# An antibody Fv against the CARD domain of nucleolar protein 3

This helical site on the CARD domain of rat nucleolar protein 3 is crowded with charge. Arginines and a lysine lie among acidic residues and beside an exposed leucine, so a binder must cover nonpolar surface while compensating charged groups for the water they lose.

Target: MQERPSETIDRERKRLVETLQADSGLLLDALVARGVLTGPEYEALDALPDAERRVRRLLLLVQSKGEAACQELLRCAQQTVSMPDPAWDWQH

Starting Fv: VH: EVQLVQSGAEVKKPGSSVKVSCKASGGSFRNYAHSWVRQAPGQGLEWMGGIFLLLGTINYAQKFQGRVTITADESTSTAYMELSSLRSEDTAVYYCARIDIEDGVIDSWGQGTLVTVSS VL: NFMLTQPHSVSESPGKTVTISCTRSSGKIGDVDVYWYQQRPGSAPTTVIYRDDKRPSGVPDRFSGSIDSSSNSASLTISGLKTEDEADYYCQSYLSVFRLAVFGGGTKLTVL

Co-folded model of the target and the binder:
């Protein structure tokens, strides 16, 4: 039985925050391109000087948009991570 | 700073229910998770459940599933915990706690509500 | 699902250093954030460490947190012990911040 995308984000929050900081700009770009983030949302997140806070805010924002948005975040995260972690392959 | 003010102590009979309130002063109530933690006399802290209005989620510890109901009223910035079918072992101090969801830290605790269950 | 195990009590003299352990029963300690609370008798708990090793504003720097992957445990270390540090200490973590919290059993610290 598969976990919902929003629940996956909850369970993996520490790992997602740790691994996405270095690639947060690429992740934001991908999410805008796929229609998950609006222009104003992108700008507000990009303006944060702290990459850790940026990722934490991004995860909460995406969770507030629903399961489809969470699914897109998880997909984009797998595609943009510089150092893929085998544990991230929980959807395959 | 935010304060969490809980309702007063209660004395209850076995088999009855109790509803404890926790009013948060200031801040954006819906943007924080609120947890309930109890402590029986001489015992440790025990998580009961929590609510997070922004995400529309309510969760209960397995031990209390079916007996606890956690709700919130955003218009009054108040969280509630109701525990039913009370037993003597439910005698405890019940705390509400506010969780900063970006980092999971409890940044405020209520003063605690003593619930005594005795015949 | 997992448990957090703490020693029931520890004691040490003023000015010395004490370490309180918090061992995770299953799964890796490094996969979860660890929080530490101080509770004096008759009072609500207060947070002394969050996300493994960070101190809230107002907590003295003699309180520190650490993680040891080899023993699968977290530790709270209090240096320069003062009599005011005498309290119960709890570790806590989440399976999910919004789903499940787990508390350790608590450790009574006595300062002799």

None of these binders has been made or assayed, and all structures and outcomes are computed. Numbering is sequential along each chain, not by an antibody scheme.

At the start, VH Ile101 and VL Phe98 rest on target Leu60, and VH Glu102 pairs with target Arg53 and Arg57. CDR-L1 and VL Asp52 gather around target Lys14. Each trial modifies the best design so far, called the baseline.

## The light-chain loops and the heavy-chain periphery

Trial 1 changes VL Asp33 to Tyr and VL Leu95 to Glu. The pair is expected to help and becomes the baseline. Position 33 trades a salt bridge with target Lys14 for packing, plausibly against the lysine's hydrocarbon stem, while position 95 still only grazes target Arg11. Neither substitution can be credited alone.

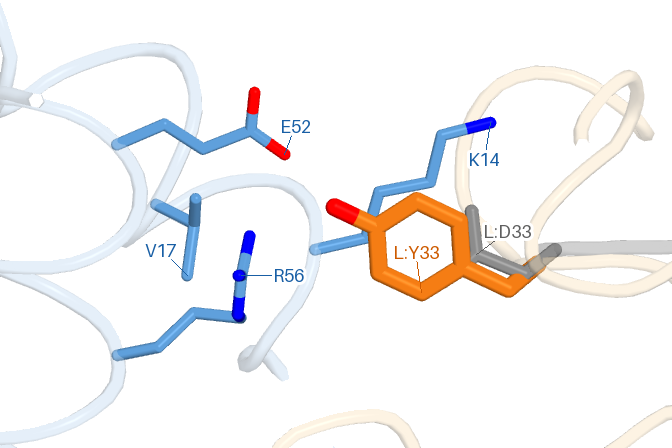
VL Asp33 to Tyr, with the old side chain gray, the new one orange, and target Lys14, Val17, Glu52 and Arg56 blue. Here and below, any dashes link polar atoms that lie close in one sampled model; the discussion ignores those that don't recur across predictions.

Trial 2, VH Gly56 to Asn with VH Ile99 to Thr, is expected to hurt and is dropped. Neither position holds a lasting target contact before or after. VL Val32 loses its backbone hydrogen bond to target Lys14, but other contacts form, leaving the cause unclear.

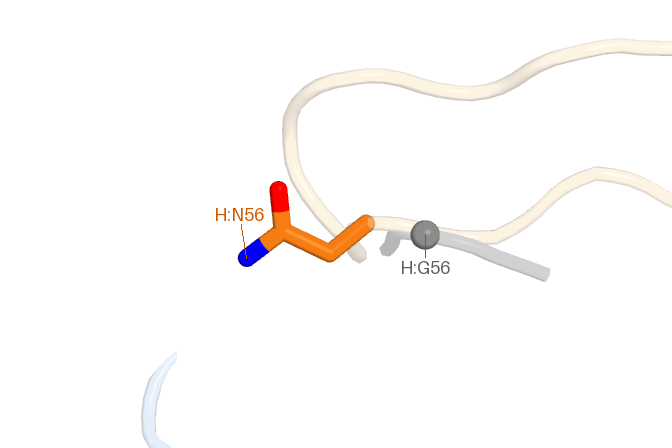
VH Gly56 to Asn, with no target residue near enough to draw.

Trial 3 returns VL Tyr33 to Asp and changes VL Arg99 to Gly. This is expected to hurt, so the baseline stands. VL Asp33 recovers its salt bridge to target Lys14, but glycine gives up the arginine's bridge to target Asp10 and its packing against target Glu7. That loss may outweigh the recovery.

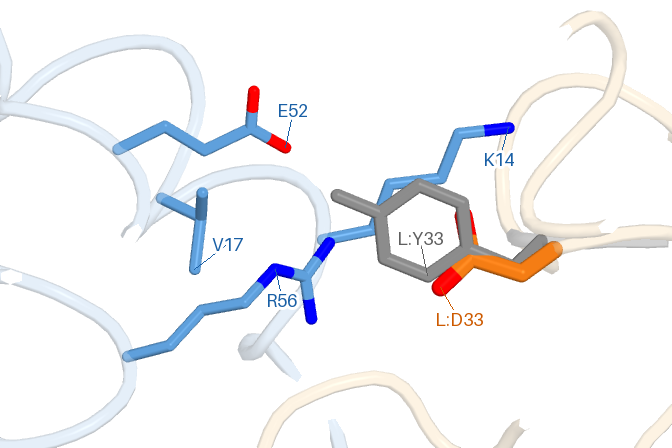
VL Tyr33 to Asp, beside target Lys14, Val17, Glu52 and Arg56.

Trial 4 changes only VL Arg99 to Lys, which is expected to hurt badly and is discarded. The Fv can no longer be placed reliably, so its new contacts are unknown. Since lysine keeps the charge, arginine's reach and broad guanidinium group probably matter near target Glu7 and Asp10.

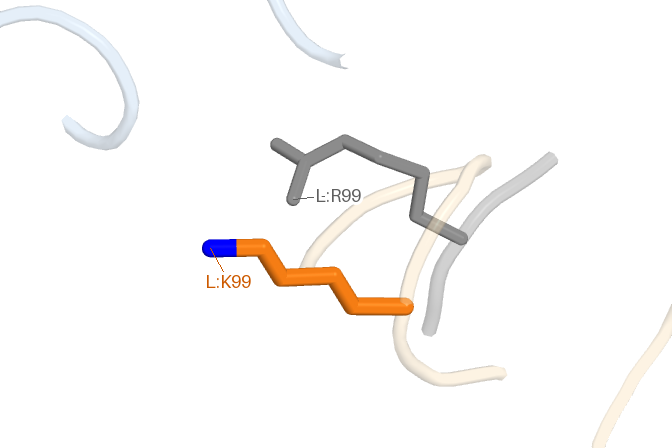
VL Arg99 to Lys, with the old binder laid onto the new pose and no target residue in drawing range.

## Around target Leu60 and Arg13

In trial 5, VH Ile101 to Met is expected to help, and it is kept. Both side chains lie against target Leu60, but the longer, unbranched methionine may fit more easily. Next door, VH Glu102 adds packing with target Arg53 and a salt bridge to target Arg56, while VL Phe98 now meets target Arg13.

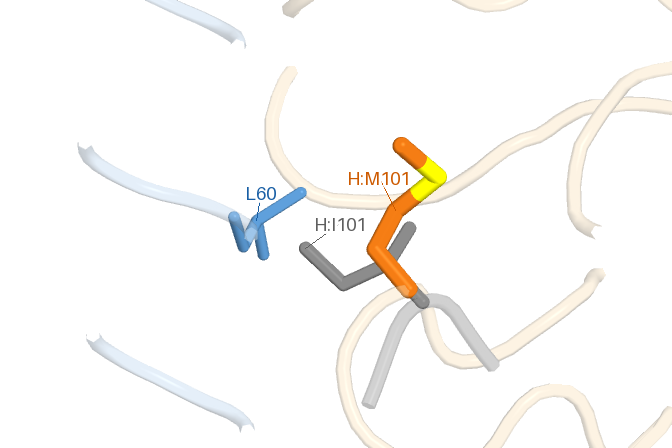
VH Ile101 to Met, next to target Leu60.

Trial 6 takes VL Phe98 to Tyr. Little change is expected, and phenylalanine stays. Either ring leans on target Arg13, and the added hydroxyl finds no steady hydrogen-bond partner on the target.

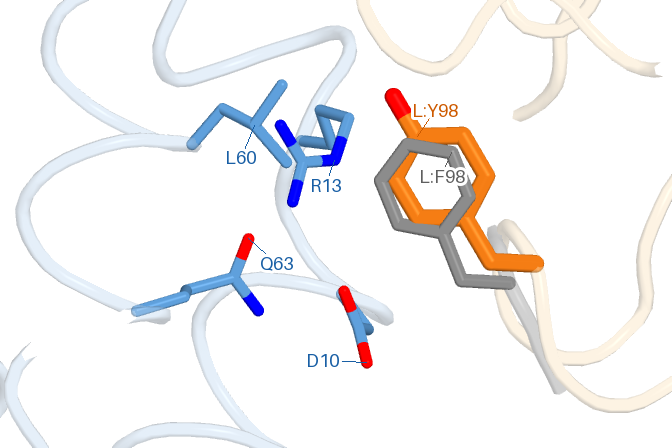
VL Phe98 to Tyr, among target Asp10, Arg13, Leu60 and Gln63.

Trial 7 combines VH His34 to Tyr with VL Val97 to Ser. The pair is expected neither to help nor to hurt and is not kept. VH position 34 stays out of steady contact. Where valine only packs against target Arg13, serine also hydrogen-bonds to it and makes a backbone hydrogen bond with target Asp10. Losses elsewhere, including the salt bridge from VH Asp103 to target Arg56, may cancel these gains.

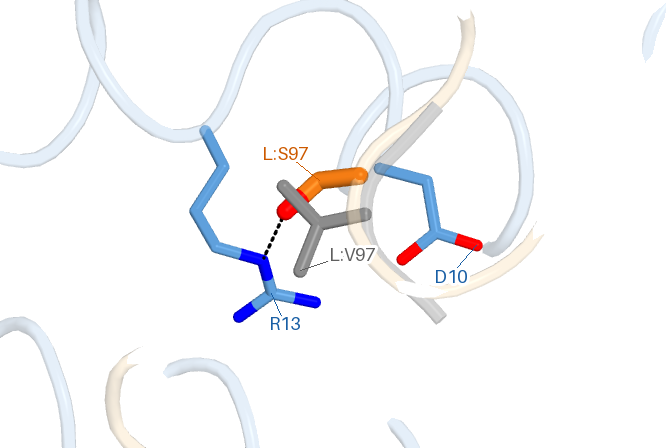
VL Val97 to Ser, with target Asp10 and Arg13.

## CDR-L1 and the second CDRs

Trial 8 changes VL Asp31 to Ser, VL Val32 to Phe and VL Tyr94 to Ser. Together they are expected to help, and all enter the baseline. Valine merely brushes target Lys14, whereas phenylalanine settles against target Arg11, a contact well suited to a flat ring. Position 31 stays marginal and position 94 makes no steady contact. VH Phe52 also gains packing with target Leu60, so the new ring is only one possible cause.

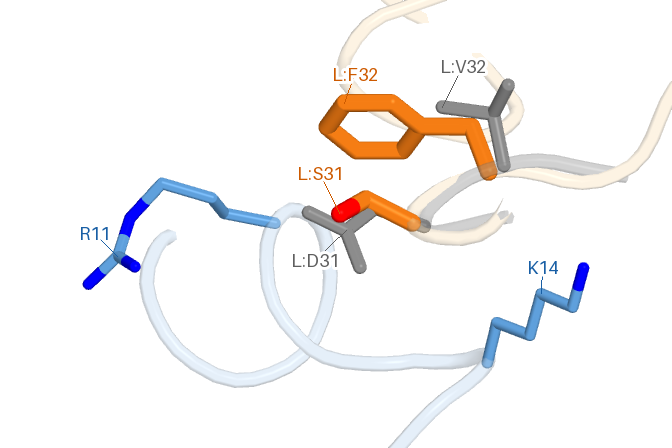
VL Val32 to Phe and VL Asp31 to Ser, near target Arg11 and Lys14.

Trial 9, VL Gly30 to Glu with VL Asp52 to Trp, is expected to hurt severely and is rejected. In the baseline both positions hold target Lys14, glycine by a backbone hydrogen bond and aspartate by a salt bridge. The variant has no dependable binding geometry. Replacing the lysine's charge partner with a bulky ring is a plausible cause, though it is not tried alone.

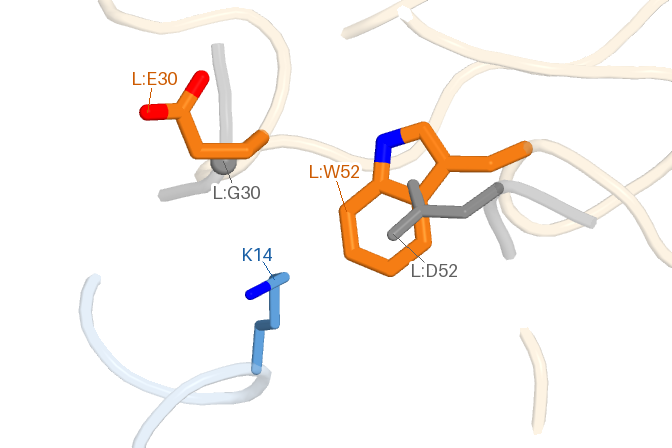
VL Gly30 to Glu and VL Asp52 to Trp, with target Lys14.

For trial 10, VH Thr57 to Ser, the expected effect is neutral, and threonine remains. Neither residue engages the target steadily, which may be why the methyl group matters little.

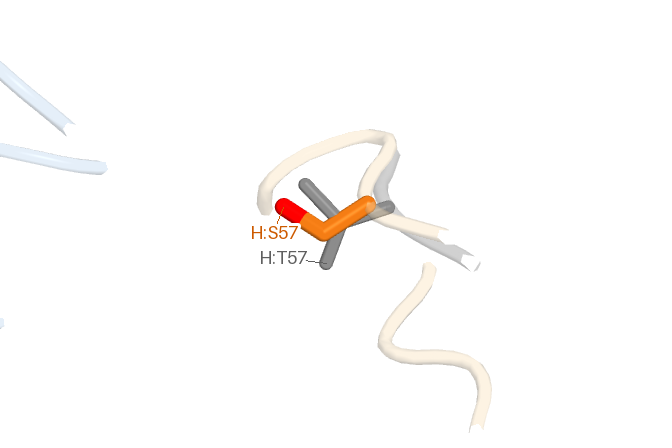
VH Thr57 to Ser, with no target residue close enough to show.

Trial 11 changes VL Gly30 to Tyr and VL Phe32 to Asp. These substitutions are expected to hurt and are set aside. Tyrosine preserves the backbone hydrogen bond to target Lys14. Aspartate, however, loses the ring's packing against target Arg11 and forms no salt bridge in return, suggesting that opposite charge alone is insufficient here. VH Phe52 also leaves target Leu60.

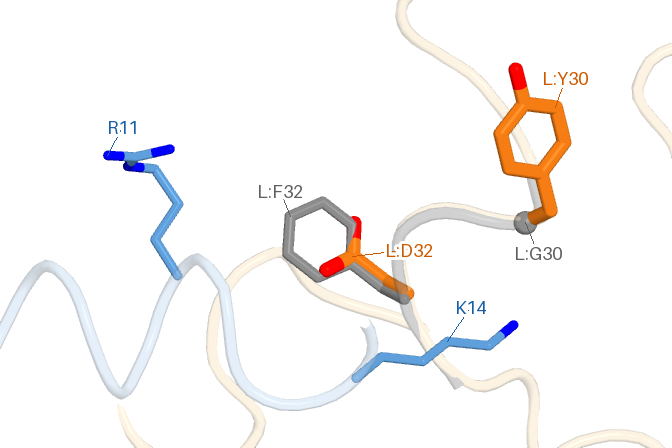
VL Phe32 to Asp and VL Gly30 to Tyr, near target Arg11 and Lys14.

Trial 12 brings VL Phe32 to Trp, VL Arg51 to Ala and VL Ser96 to Lys. The set is expected to hurt greatly, and the baseline holds. Tryptophan, despite its size, only skims target Arg11. Alanine removes a like-charge approach to target Arg56, but also the packing there and a salt bridge to target Glu52. Lysine, like serine, touches target Asp10 without forming an ion pair. The lost contacts may share the blame.

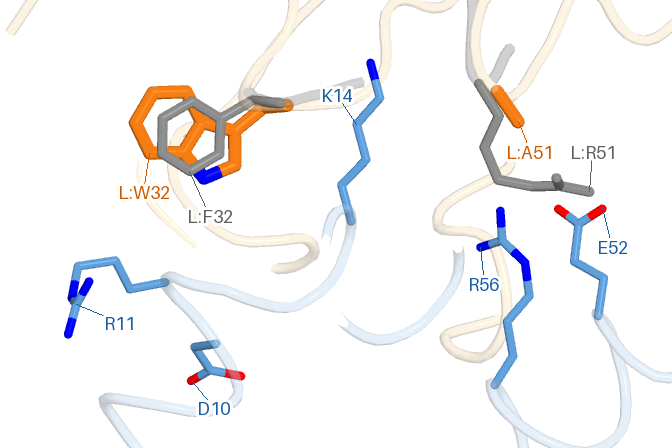
VL Phe32 to Trp and VL Arg51 to Ala, with target Asp10, Arg11, Lys14, Glu52 and Arg56.

## CDR-H3 and the light-chain loops at target Arg13 and Arg56

Trial 13 changes VH Asp103 to Met and VH Gly104 to Glu. The combination is expected to help and is carried forward. The salt bridge to target Arg56 moves from position 103 to the new glutamate, which also lies against target Arg13. Methionine makes only glancing contact, and VL Tyr33 gains a hydrogen bond to target Arg56. The acid seems better placed at 104, where it reaches both helices.

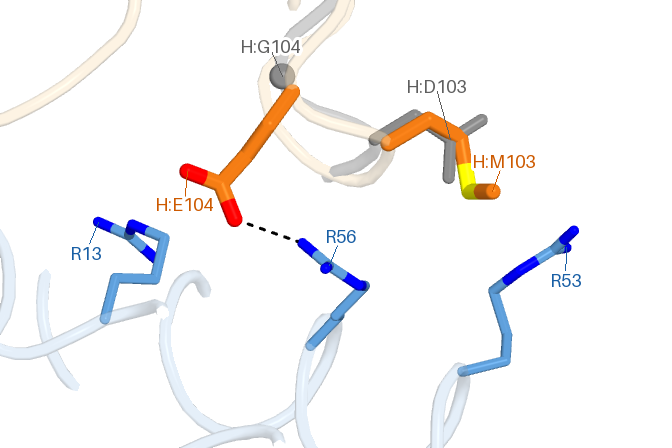
VH Asp103 to Met and VH Gly104 to Glu, with target Arg13, Arg53 and Arg56.

Trial 14 pairs VH Glu104 to Gln with VL Ser31 to Asp. No appreciable difference is expected, so neither is adopted. Glutamine keeps the packing against target Arg13 and replaces the salt bridge to target Arg56 with a hydrogen bond. The aspartate gains a bridge to target Arg15. Either a neutral polar group suffices at 104, or the two changes offset each other.

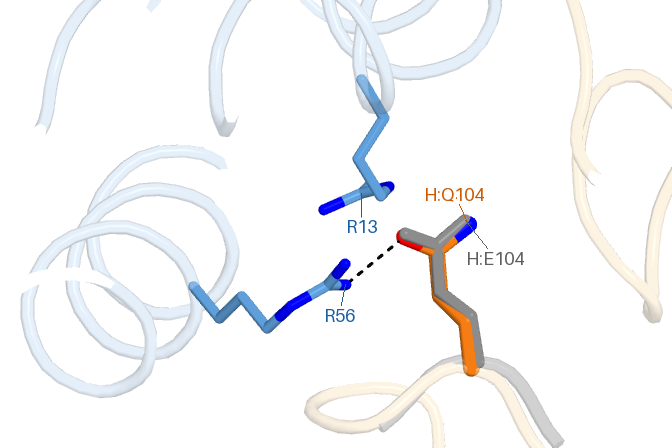
VH Glu104 to Gln, beside target Arg13 and Arg56.

In trial 15, VL Gly30 to Ser and VL Val97 to Ser are expected to help slightly, and both are kept. Position 30 retains its backbone hydrogen bond to target Lys14. VL Val97 has no steady contact in this baseline, whereas serine hydrogen-bonds to target Arg13. That bond may contribute, although it also forms in trial 7 without a net gain.

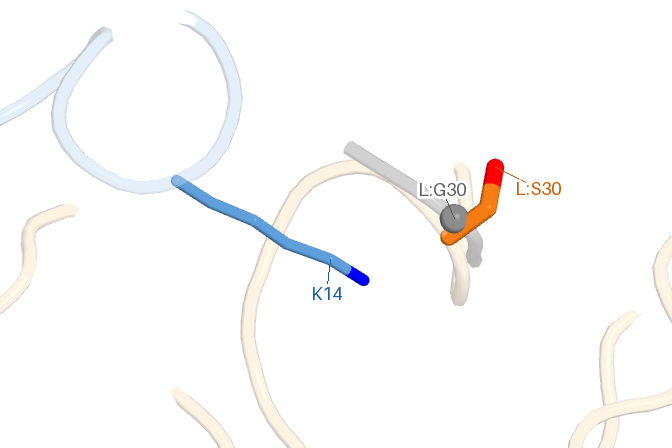
VL Gly30 to Ser, next to target Lys14.

Trial 16 changes VH Glu104 to Tyr and VL Ser97 to Lys. This is expected to hurt substantially, and neither is retained. Tyrosine still packs against target Arg13 and adds a hydrogen bond to it, but the salt bridge to target Arg56 disappears. Lysine loses serine's hydrogen bond, VH Glu102 loses contacts with target Arg56, and VL Phe32 slips off target Arg11. A more positive binder surface probably suits these arginines poorly.

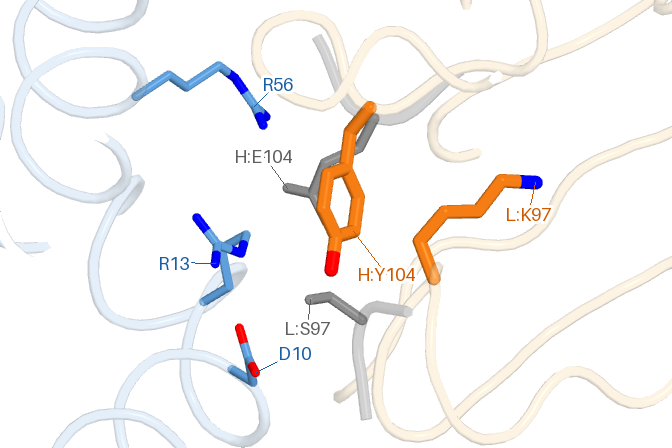
VH Glu104 to Tyr and VL Ser97 to Lys, with target Asp10, Arg13 and Arg56.

## The whole interface

The best design is the baseline from trial 15. Its interface is modelled with confidence, and it is predicted to be far better than the start.

Final Fv: VH: EVQLVQSGAEVKKPGSSVKVSCKASGGSFRNYAHSWVRQAPGQGLEWMGGIFLLLGTINYAQKFQGRVTITADESTSTAYMELSSLRSEDTAVYYCARIDMEMEVIDSWGQGTLVTVSS VL: NFMLTQPHSVSESPGKTVTISCTRSSGKISSFYVYWYQQRPGSAPTTVIYRDDKRPSGVPDRFSGSIDSSSNSASLTISGLKTEDEADYYCQSSESSFRLAVFGGGTKLTVL

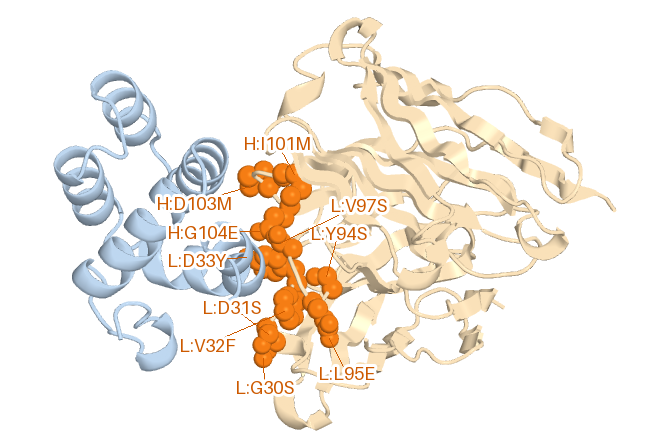
The final complex, with the target pale blue, the binder pale orange and side chains that differ from the start as orange spheres.

On the heavy chain, the predictions favor nonpolar cover for target Leu60 from VH Met101 and VH Phe52, with VH Leu55 against target Gln63 and Ser64. Methionine at 101 is the only gain traced to a single substitution. The target's arginines are met by long acidic or polar side chains: VH Glu102 pairs with target Arg53 and Arg57, while glutamate, or perhaps glutamine, at VH 104 spans target Arg13 and Arg56.

On the light chain, the favored designs set VL Phe32 and VL Tyr33 against target Arg11 and Lys14. That lysine is also held by VL Asp52 and the backbone of VL Ser30, and the small, polar VL Ser97 reaches target Arg13. VL Arg99 and VL Arg51 supply positive charge where acids are available, at target Asp10 and Glu52 respectively.

The predictions argue against replacing VL Arg99, even with lysine. Less directly, because those substitutions come in groups, they disfavor removing the charges at VL 51 and 52, putting aspartate or tryptophan at VL 32, and adding lysine at VL 96 or 97.